# A nanobody against a putative acetyltransferase from Sphingomonas prati

The binder covers a largely nonpolar surface where a β-strand runs beside an α-helix, with an arginine at either end of the patch. This surface belongs to a putative acetyltransferase from Sphingomonas prati, and the sequence used may be a single domain of that protein. All structures and effects described here come from modelling, and none has been checked by experiment.

Target sequence: MDLDAAAEVWRESALNMDGHPYVPPLELMRRRVAQEFKAGWQLYVALRADRVVGLLALKPVDAVLDQIFVVPNEQGKGVGRVLLEVAKRAMPTGFRLRMTATNERAGRFYEAEGLNFVDKGLHPSSGMPVHVYEWNQG

Starting nanobody (VHH) sequence: QVQLVESGGGLVQAGGSLRLSCAASGSDLSGGMMGWYRQAPGKQRELVAAIFGIGITFYADSVKGRFTLSRDNAKNTVYLQMNSLKPEDTAVYYCNVASPRDYWGQGTQVTVSS

Predicted complex (target, then binder):
Amino acid sequence: MDLDAAAEVWRESALNMDGHPYVPPLELMRRRVAQEFKAGWQLYVALRADRVVGLLALKPVDAVLDQIFVVPNEQGKGVGRVLLEVAKRAMPTGFRLRMTATNERAGRFYEAEGLNFVDKGLHPSSGMPVHVYEWNQG
Amino acid sequence: QVQLVESGGGLVQAGGSLRLSCAASGSDLSGGMMGWYRQAPGKQRELVAAIFGIGITFYADSVKGRFTLSRDNAKNTVYLQMNSLKPEDTAVYYCNVASPRDYWGQGTQVTVSS
Repeated sequence: MDLDAAAEVWRESALNMDGHPYVPPLELMRRRVAQEFKAGWQLYVALRADRVVGLLALKPVDAVLDQIFVVPNEQGKGVGRVLLEVAKRAMPTGFRLRMTATNERAGRFYEAEGLNFVDKGLHPSSGMPVHVYEWNQG
Repeated sequence: QVQLVESGGGLVQAGGSLRLSCAASGSDLSGGMMGWYRQAPGKQRELVAAIFGIGITFYADSVKGRFTLSRDNAKNTVYLQMNSLKPEDTAVYYCNVASPRDYWGQGTQVTVSS
């Protein structure tokens, strides 16, 4: 696994999110990527032709969808639904995710895709307000 | 109703290449998800690569740039070209089609020796 390439994809994905999330420096993200792979982090990329259009990071042991991102010019075109389908297949008994609390579009998307709001709090690393969503096998 | 037949596995040295194929019969499956999962001993089955109907190809990061998934609609067949193989790619590879039901092949062994 090329840790530099994975960290770059993750950072670029985070910088393109709507709203104002904290995005750490690339060097910090490289260290975090290395730690996450040792902990069982599974990283996937979605491509249209040869262009990266989305990212999905899963922690199946913890039943967590850790990161999900769709580049802005591909939003609303079904890429997010495909990413969630992969997560549901990897964690078929259920999973949780956190999203920035002010990201109402993402909240509506998750609800439309069968997830439920279950909690709110602060992100453990950034301190930002988050909403917690959960998907369960129906 | 749907039958999936995988082929192309085998033993290869590290750095080598293999091409897996999955021929589907019984239905038109072009509108659904078609792809490959793999399972190494003692590990959970994981997605390797998939083509979705919206024109998106999905790859595990560990194989991106080395593996290429393609589809031949005329033959109702999906291919996984695996280049620059590594010992960690050793696994049973399963073809999977979801349209809308899941269909699985019986698996083909890929073994990459160092």

Residues are numbered sequentially along each chain, without an antibody numbering scheme. In the starting model, the binder's CDR2 and adjoining framework pair with the target strand through backbone hydrogen bonds to Leu43, Val45 and Leu47. Binder side chains also reach the helix that carries target Val79, Val82, Val86 and Arg89. Each round makes one replacement in the parent, meaning the best design so far, and is compared with it.

## The target helix and Arg89

Round 1 puts isoleucine in place of binder Asn96, at the base of CDR3, and the predicted effect is positive. Both side chains only graze target Arg89, so the contacts do not explain the gain. A nonpolar, β-branched residue may suit the binder's own structure at this point. The Ile96 design becomes the parent.

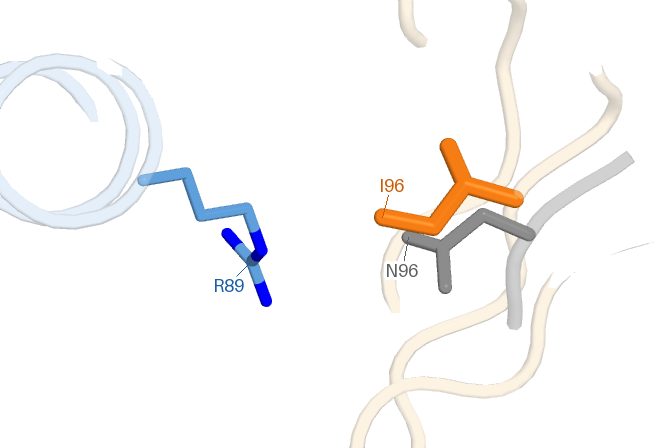
Isoleucine in place of binder Asn96 near target Arg89, with the old side chain gray, the new one orange and target residues blue, as in all the close-ups. In every panel, a dashed line is a polar contact in that particular model; the discussion ignores those that don't recur across predictions.

In round 2, phenylalanine in place of Met33, in the binder's CDR1, is computed to be unfavorable. The ring rests against target Arg89 as the methionine does, and binder Phe52 picks up a contact with target Glu85. The loss is not evident from these contacts, although a flexible methionine may fit beside the long arginine side chain more easily than a rigid ring.

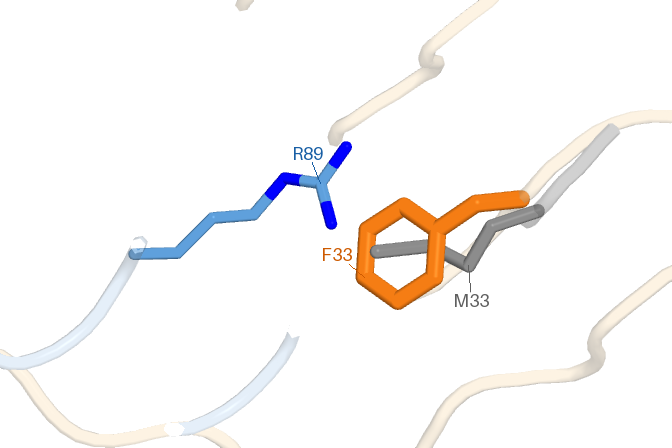
Phenylalanine in place of binder Met33, with target Arg89.

With leucine in place of binder Phe52 in round 3, predicted binding is greatly reduced. In the parent, this CDR2 ring lies across target Val82 and Val86, one helical turn apart. Leucine retains Val82 but no longer reaches Val86. Nonpolar character alone seems insufficient here, and the breadth of the ring is probably what covers the helix face.

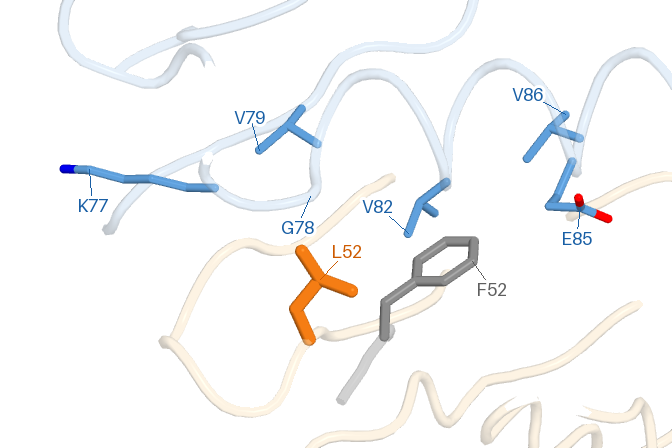
Leucine in place of binder Phe52, beside target residues including Val82, Glu85 and Val86.

Round 4 introduces glutamate in place of binder Ile96, giving a predicted loss. Where isoleucine hardly meets target Arg89, glutamate forms a salt bridge with it, and binder Phe52 again gains Glu85. The ion pair may not repay the cost of removing water from a charged group, particularly as binder Asp102 pairs with this arginine from the start. Together with round 1, this suggests a preference for a nonpolar residue, and Ile96 stays.

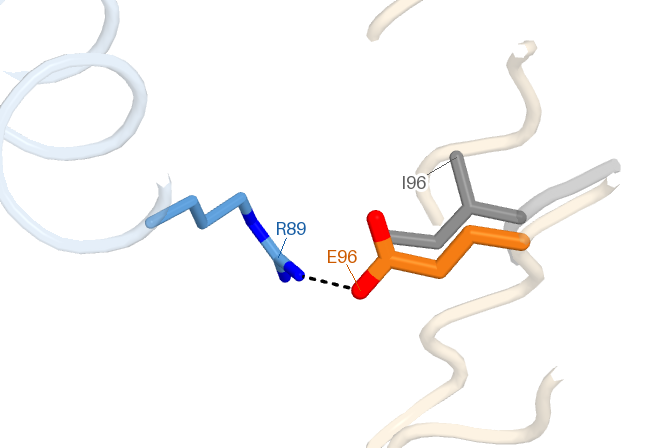
Glutamate in place of binder Ile96, with target Arg89.

## CDR2 between strand and helix

The modelled interaction gets weaker in round 5, with valine in place of binder Ile54. The backbone hydrogen bond to target Arg48 survives, but the side chain loses its contacts with Gly78 and Val82 near the start of the helix. Valine is one carbon shorter and apparently falls short of that surface.

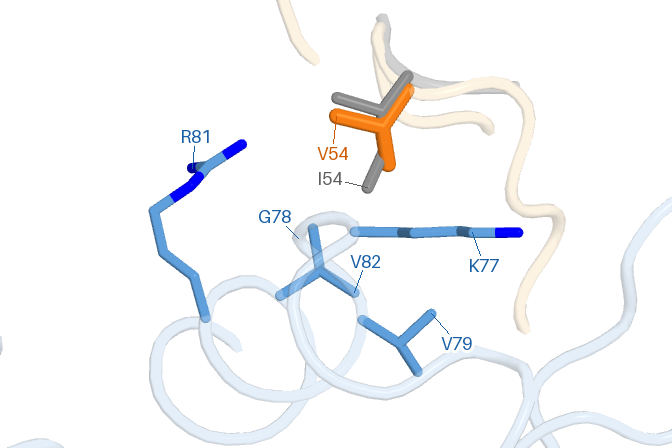
Valine in place of binder Ile54, near target Gly78, Val79 and Val82.

Aspartate in place of binder Gly55, in round 6, brings a large predicted loss. The glycine sits in the CDR2 turn and only skims target Leu47, Arg48 and Ala49. Although an acid might seem a good partner for Arg48, the variant cannot be placed reliably on the target. The turn may need a backbone shape that glycine adopts most readily, or there may be no room for a side chain.

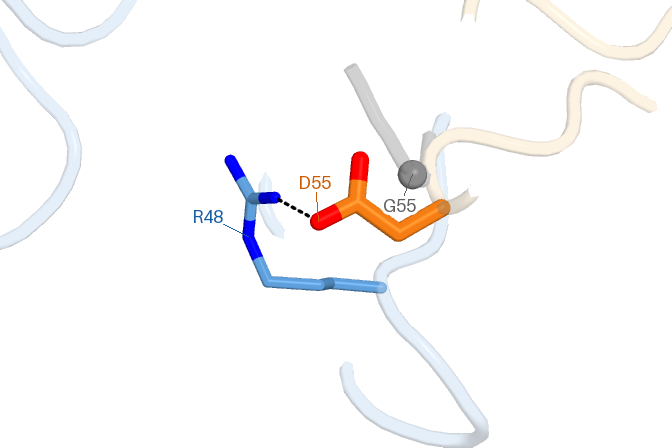
Aspartate in place of binder Gly55, with target Arg48.

Round 7 puts tyrosine in place of binder Phe58, and the predicted effect is strongly negative. Phenylalanine sits between strand and helix, touching target Tyr44 and Ala46 on one side and Val82, Leu83 and Val86 on the other. With tyrosine, no dependable bound arrangement emerges. The added hydroxyl would probably crowd this nonpolar pocket, where it would also be poorly placed for hydrogen bonding.

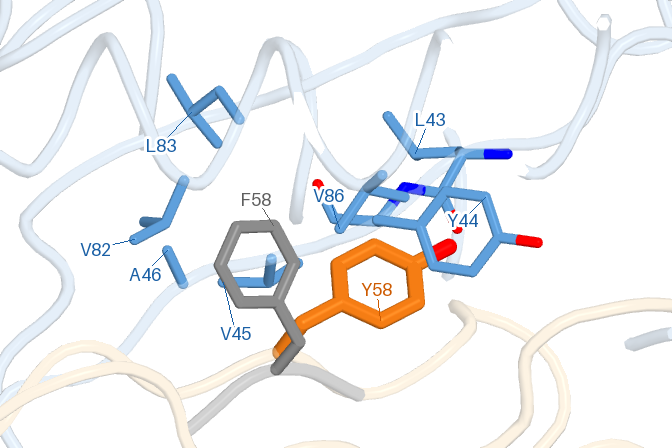
Tyrosine in place of binder Phe58, laid onto the parent's pose among target Tyr44, Ala46, Val82, Leu83 and Val86.

In round 8, glutamate in place of binder Ile56 is computed to be highly unfavorable. Isoleucine lies against target Ala46, Arg48 and Val79, whereas the position of the glutamate variant on the target is left uncertain. Despite the arginine, this site appears to call for a hydrocarbon, since a carboxylate would be pressed against alanine and valine.

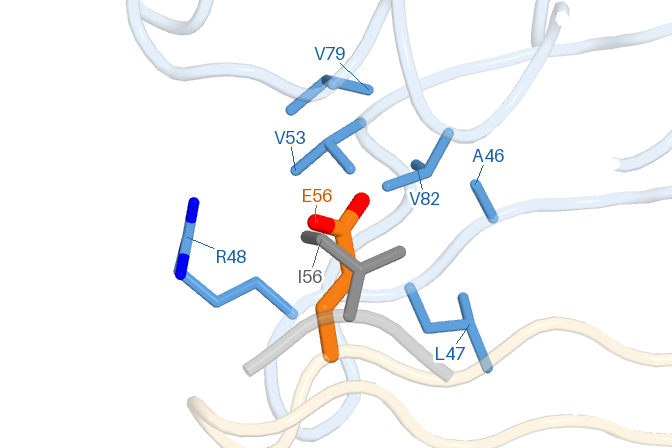
Glutamate in place of binder Ile56, laid onto the parent's pose near target Ala46, Arg48 and Val79.

Predicted binding is sharply reduced in round 9 by tryptophan in place of binder Phe58. The model again offers no trustworthy complex, so no new contacts can be assigned. The indole is considerably larger than the ring it replaces, and the result, like that for tyrosine, suggests little spare room between target Tyr44, Ala46 and the helix.

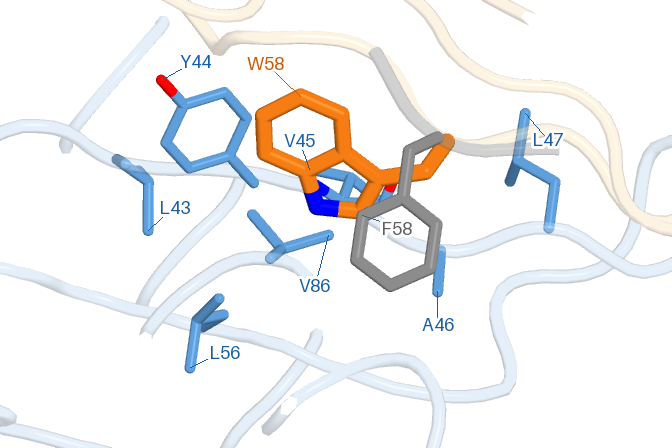
Tryptophan in place of binder Phe58, laid onto the parent's pose near target Tyr44, Ala46, Leu56 and Val86.

## CDR1 at the helix edge

Round 10 places tyrosine at binder position 33 instead of methionine, and the modelled interaction gets weaker. The contacts mirror those of phenylalanine: the ring lies on target Arg89, and binder Phe52 gains Glu85. The hydroxyl adds no hydrogen bond to the target.

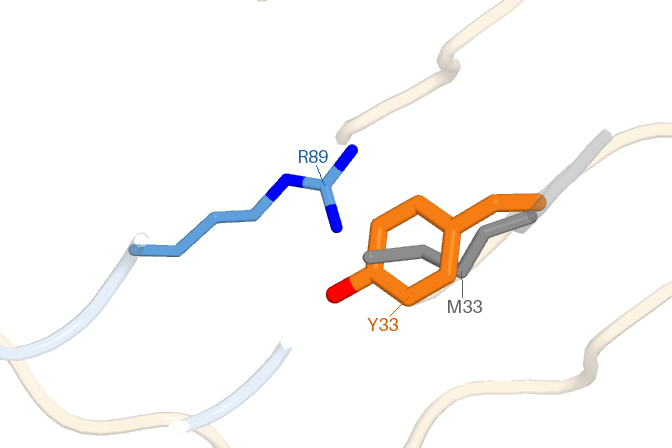
Tyrosine in place of binder Met33, with target Arg89.

Tryptophan in place of binder Met33 likewise gives a predicted loss in round 11. It keeps the contact with target Arg89 and also touches and hydrogen-bonds to Glu85, so added contacts need not mean a better design. All three aromatics fare worse than methionine, which is consistent with a site suited to a slim, flexible side chain. Met33 is retained.

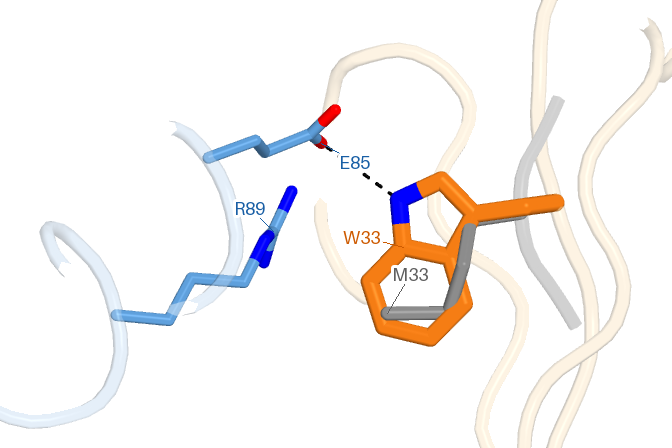
Tryptophan in place of binder Met33, with target Glu85 and Arg89.

## CDR2 from the turn along the paired strand

For phenylalanine in place of binder Ile54, in round 12, the predicted effect is negative. The ring preserves the contacts with target Gly78 and Val82, and the backbone still bonds to Arg48. However, neighboring binder Ile56 loses its contact with target Ala46, so the extra bulk may shift the loop.

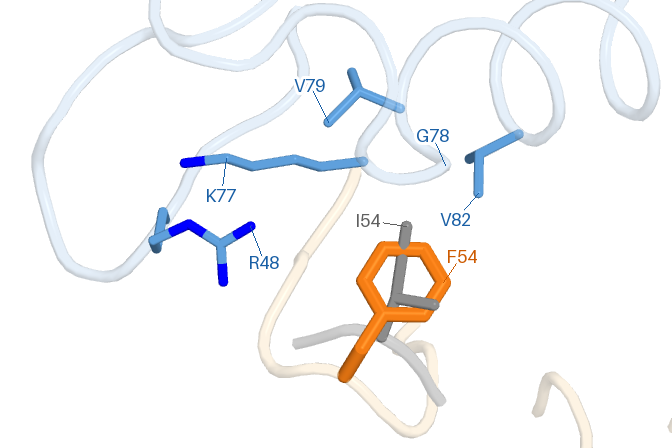
Phenylalanine in place of binder Ile54, near target Arg48, Gly78 and Val82.

In round 13, valine in place of binder Phe58 is computed to be favorable. Valine keeps target Tyr44 and Ala46 on the strand and gives up Val82, Leu83 and Val86 on the helix. Given the tyrosine and tryptophan results, the pocket may be tight even for phenylalanine. A small β-branched residue could ease that crowding while favoring the extended backbone needed for strand pairing. The design with Val58 and Ile96 becomes the parent.

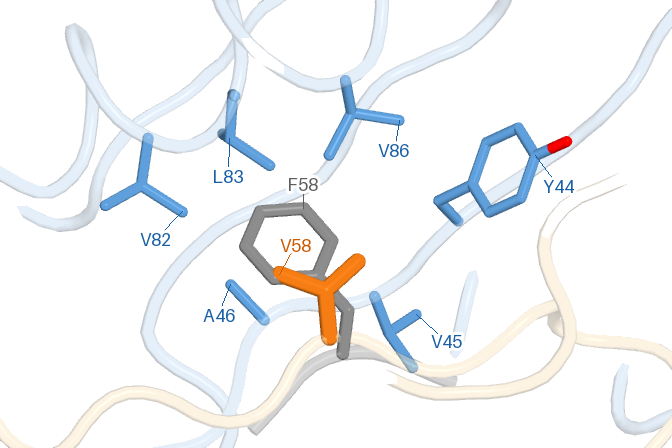
Valine in place of binder Phe58, with target Tyr44, Val45, Ala46, Val82, Leu83 and Val86.

Round 14 tries valine in place of binder Ile54 on this new parent, and predicted binding is essentially unchanged. As in round 5, the contacts with target Gly78 and Val82 disappear while the backbone bond to Arg48 remains. The contacts do not explain the different outcomes, which suggest that the value of the extra carbon depends on the residue at position 58. The parent keeps Ile54.

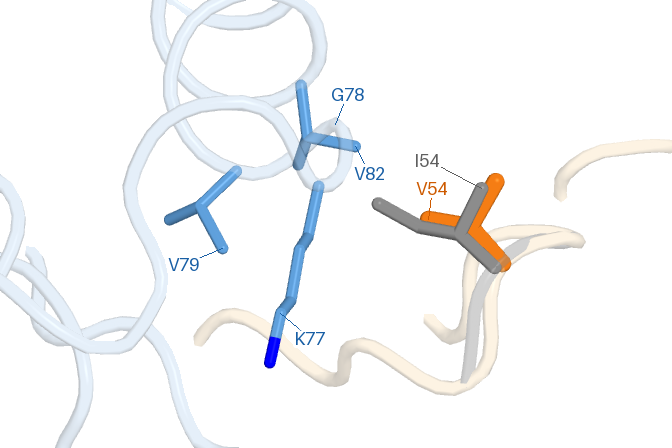
Valine in place of binder Ile54 in the Val58 parent, near target Gly78, Val79 and Val82.

Glutamate in place of binder Thr57, in round 15, is computed to be about neutral. Both residues make the same backbone-to-backbone hydrogen bond with target Leu47. Side chains alternate direction along a strand, so this one probably points away from the pocket used by positions 56 and 58, allowing a charge. Thr57 is kept.

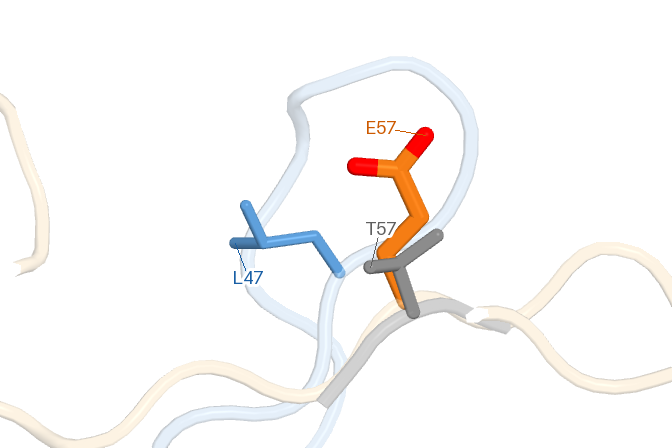
Glutamate in place of binder Thr57, with target Leu47.

In round 16, methionine in place of binder Tyr59 leaves the modelled interaction about as strong as before. The backbone bond to target Val45 and the side-chain contact with target Leu47 both persist, and binder Val58 gains a contact with Leu83. An aromatic ring appears unnecessary for covering the leucine, but the replacement is not carried forward.

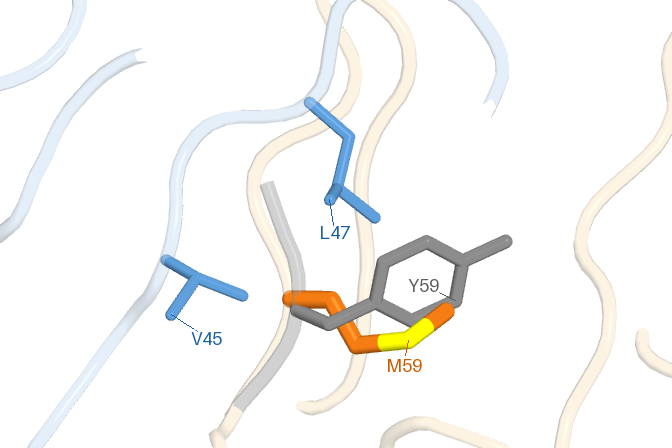
Methionine in place of binder Tyr59, with target Val45 and Leu47.

## The whole interface

The best design is the parent from round 13, with isoleucine in place of Asn96 and valine in place of Phe58. Its predicted binding is greatly improved over the starting nanobody, and its interface is modelled with confidence.

Final sequence: QVQLVESGGGLVQAGGSLRLSCAASGSDLSGGMMGWYRQAPGKQRELVAAIFGIGITVYADSVKGRFTLSRDNAKNTVYLQMNSLKPEDTAVYYCIVASPRDYWGQGTQVTVSS

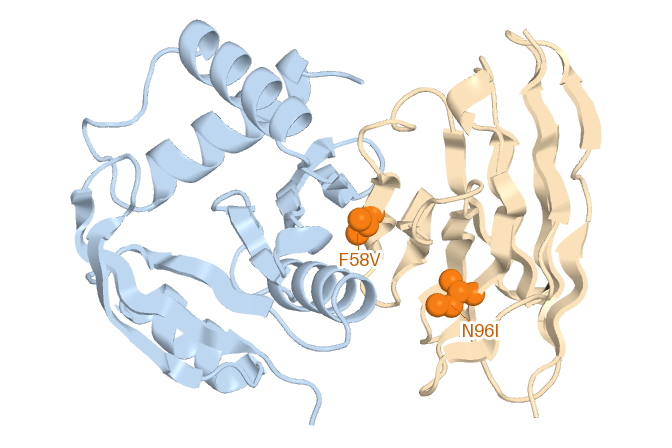
The final complex, with the target pale blue, the binder pale orange and the side chains that differ from the start shown as orange spheres.

The predictions favor a binder that pairs with the target strand and lays well-sized nonpolar side chains beside it. The backbones of binder Thr57, Tyr59 and Asp61 bond to target Leu47, Val45 and Leu43, and that of Ile54 bonds to Arg48. Within this arrangement, position 57 tolerates glutamate and position 59 methionine. Binder Leu47, Ala60 and Lys64 add framework contacts, and Asp102 forms a salt bridge with target Arg89, though none of these was varied.

The preferred side chains are a phenyl ring at binder position 52 over target Val82, a medium aliphatic residue at 54, a nonpolar one at 56 and a small β-branched one at 58 against target Tyr44 and Ala46. Glycine is favored at 55, flexible methionine at 33 and isoleucine at 96. The predictions argue against shrinking Phe52 to leucine, placing aromatics at 33 or 54, using anything larger than phenylalanine at 58, and adding acids at 55, 56 or 96 merely because a target arginine is close.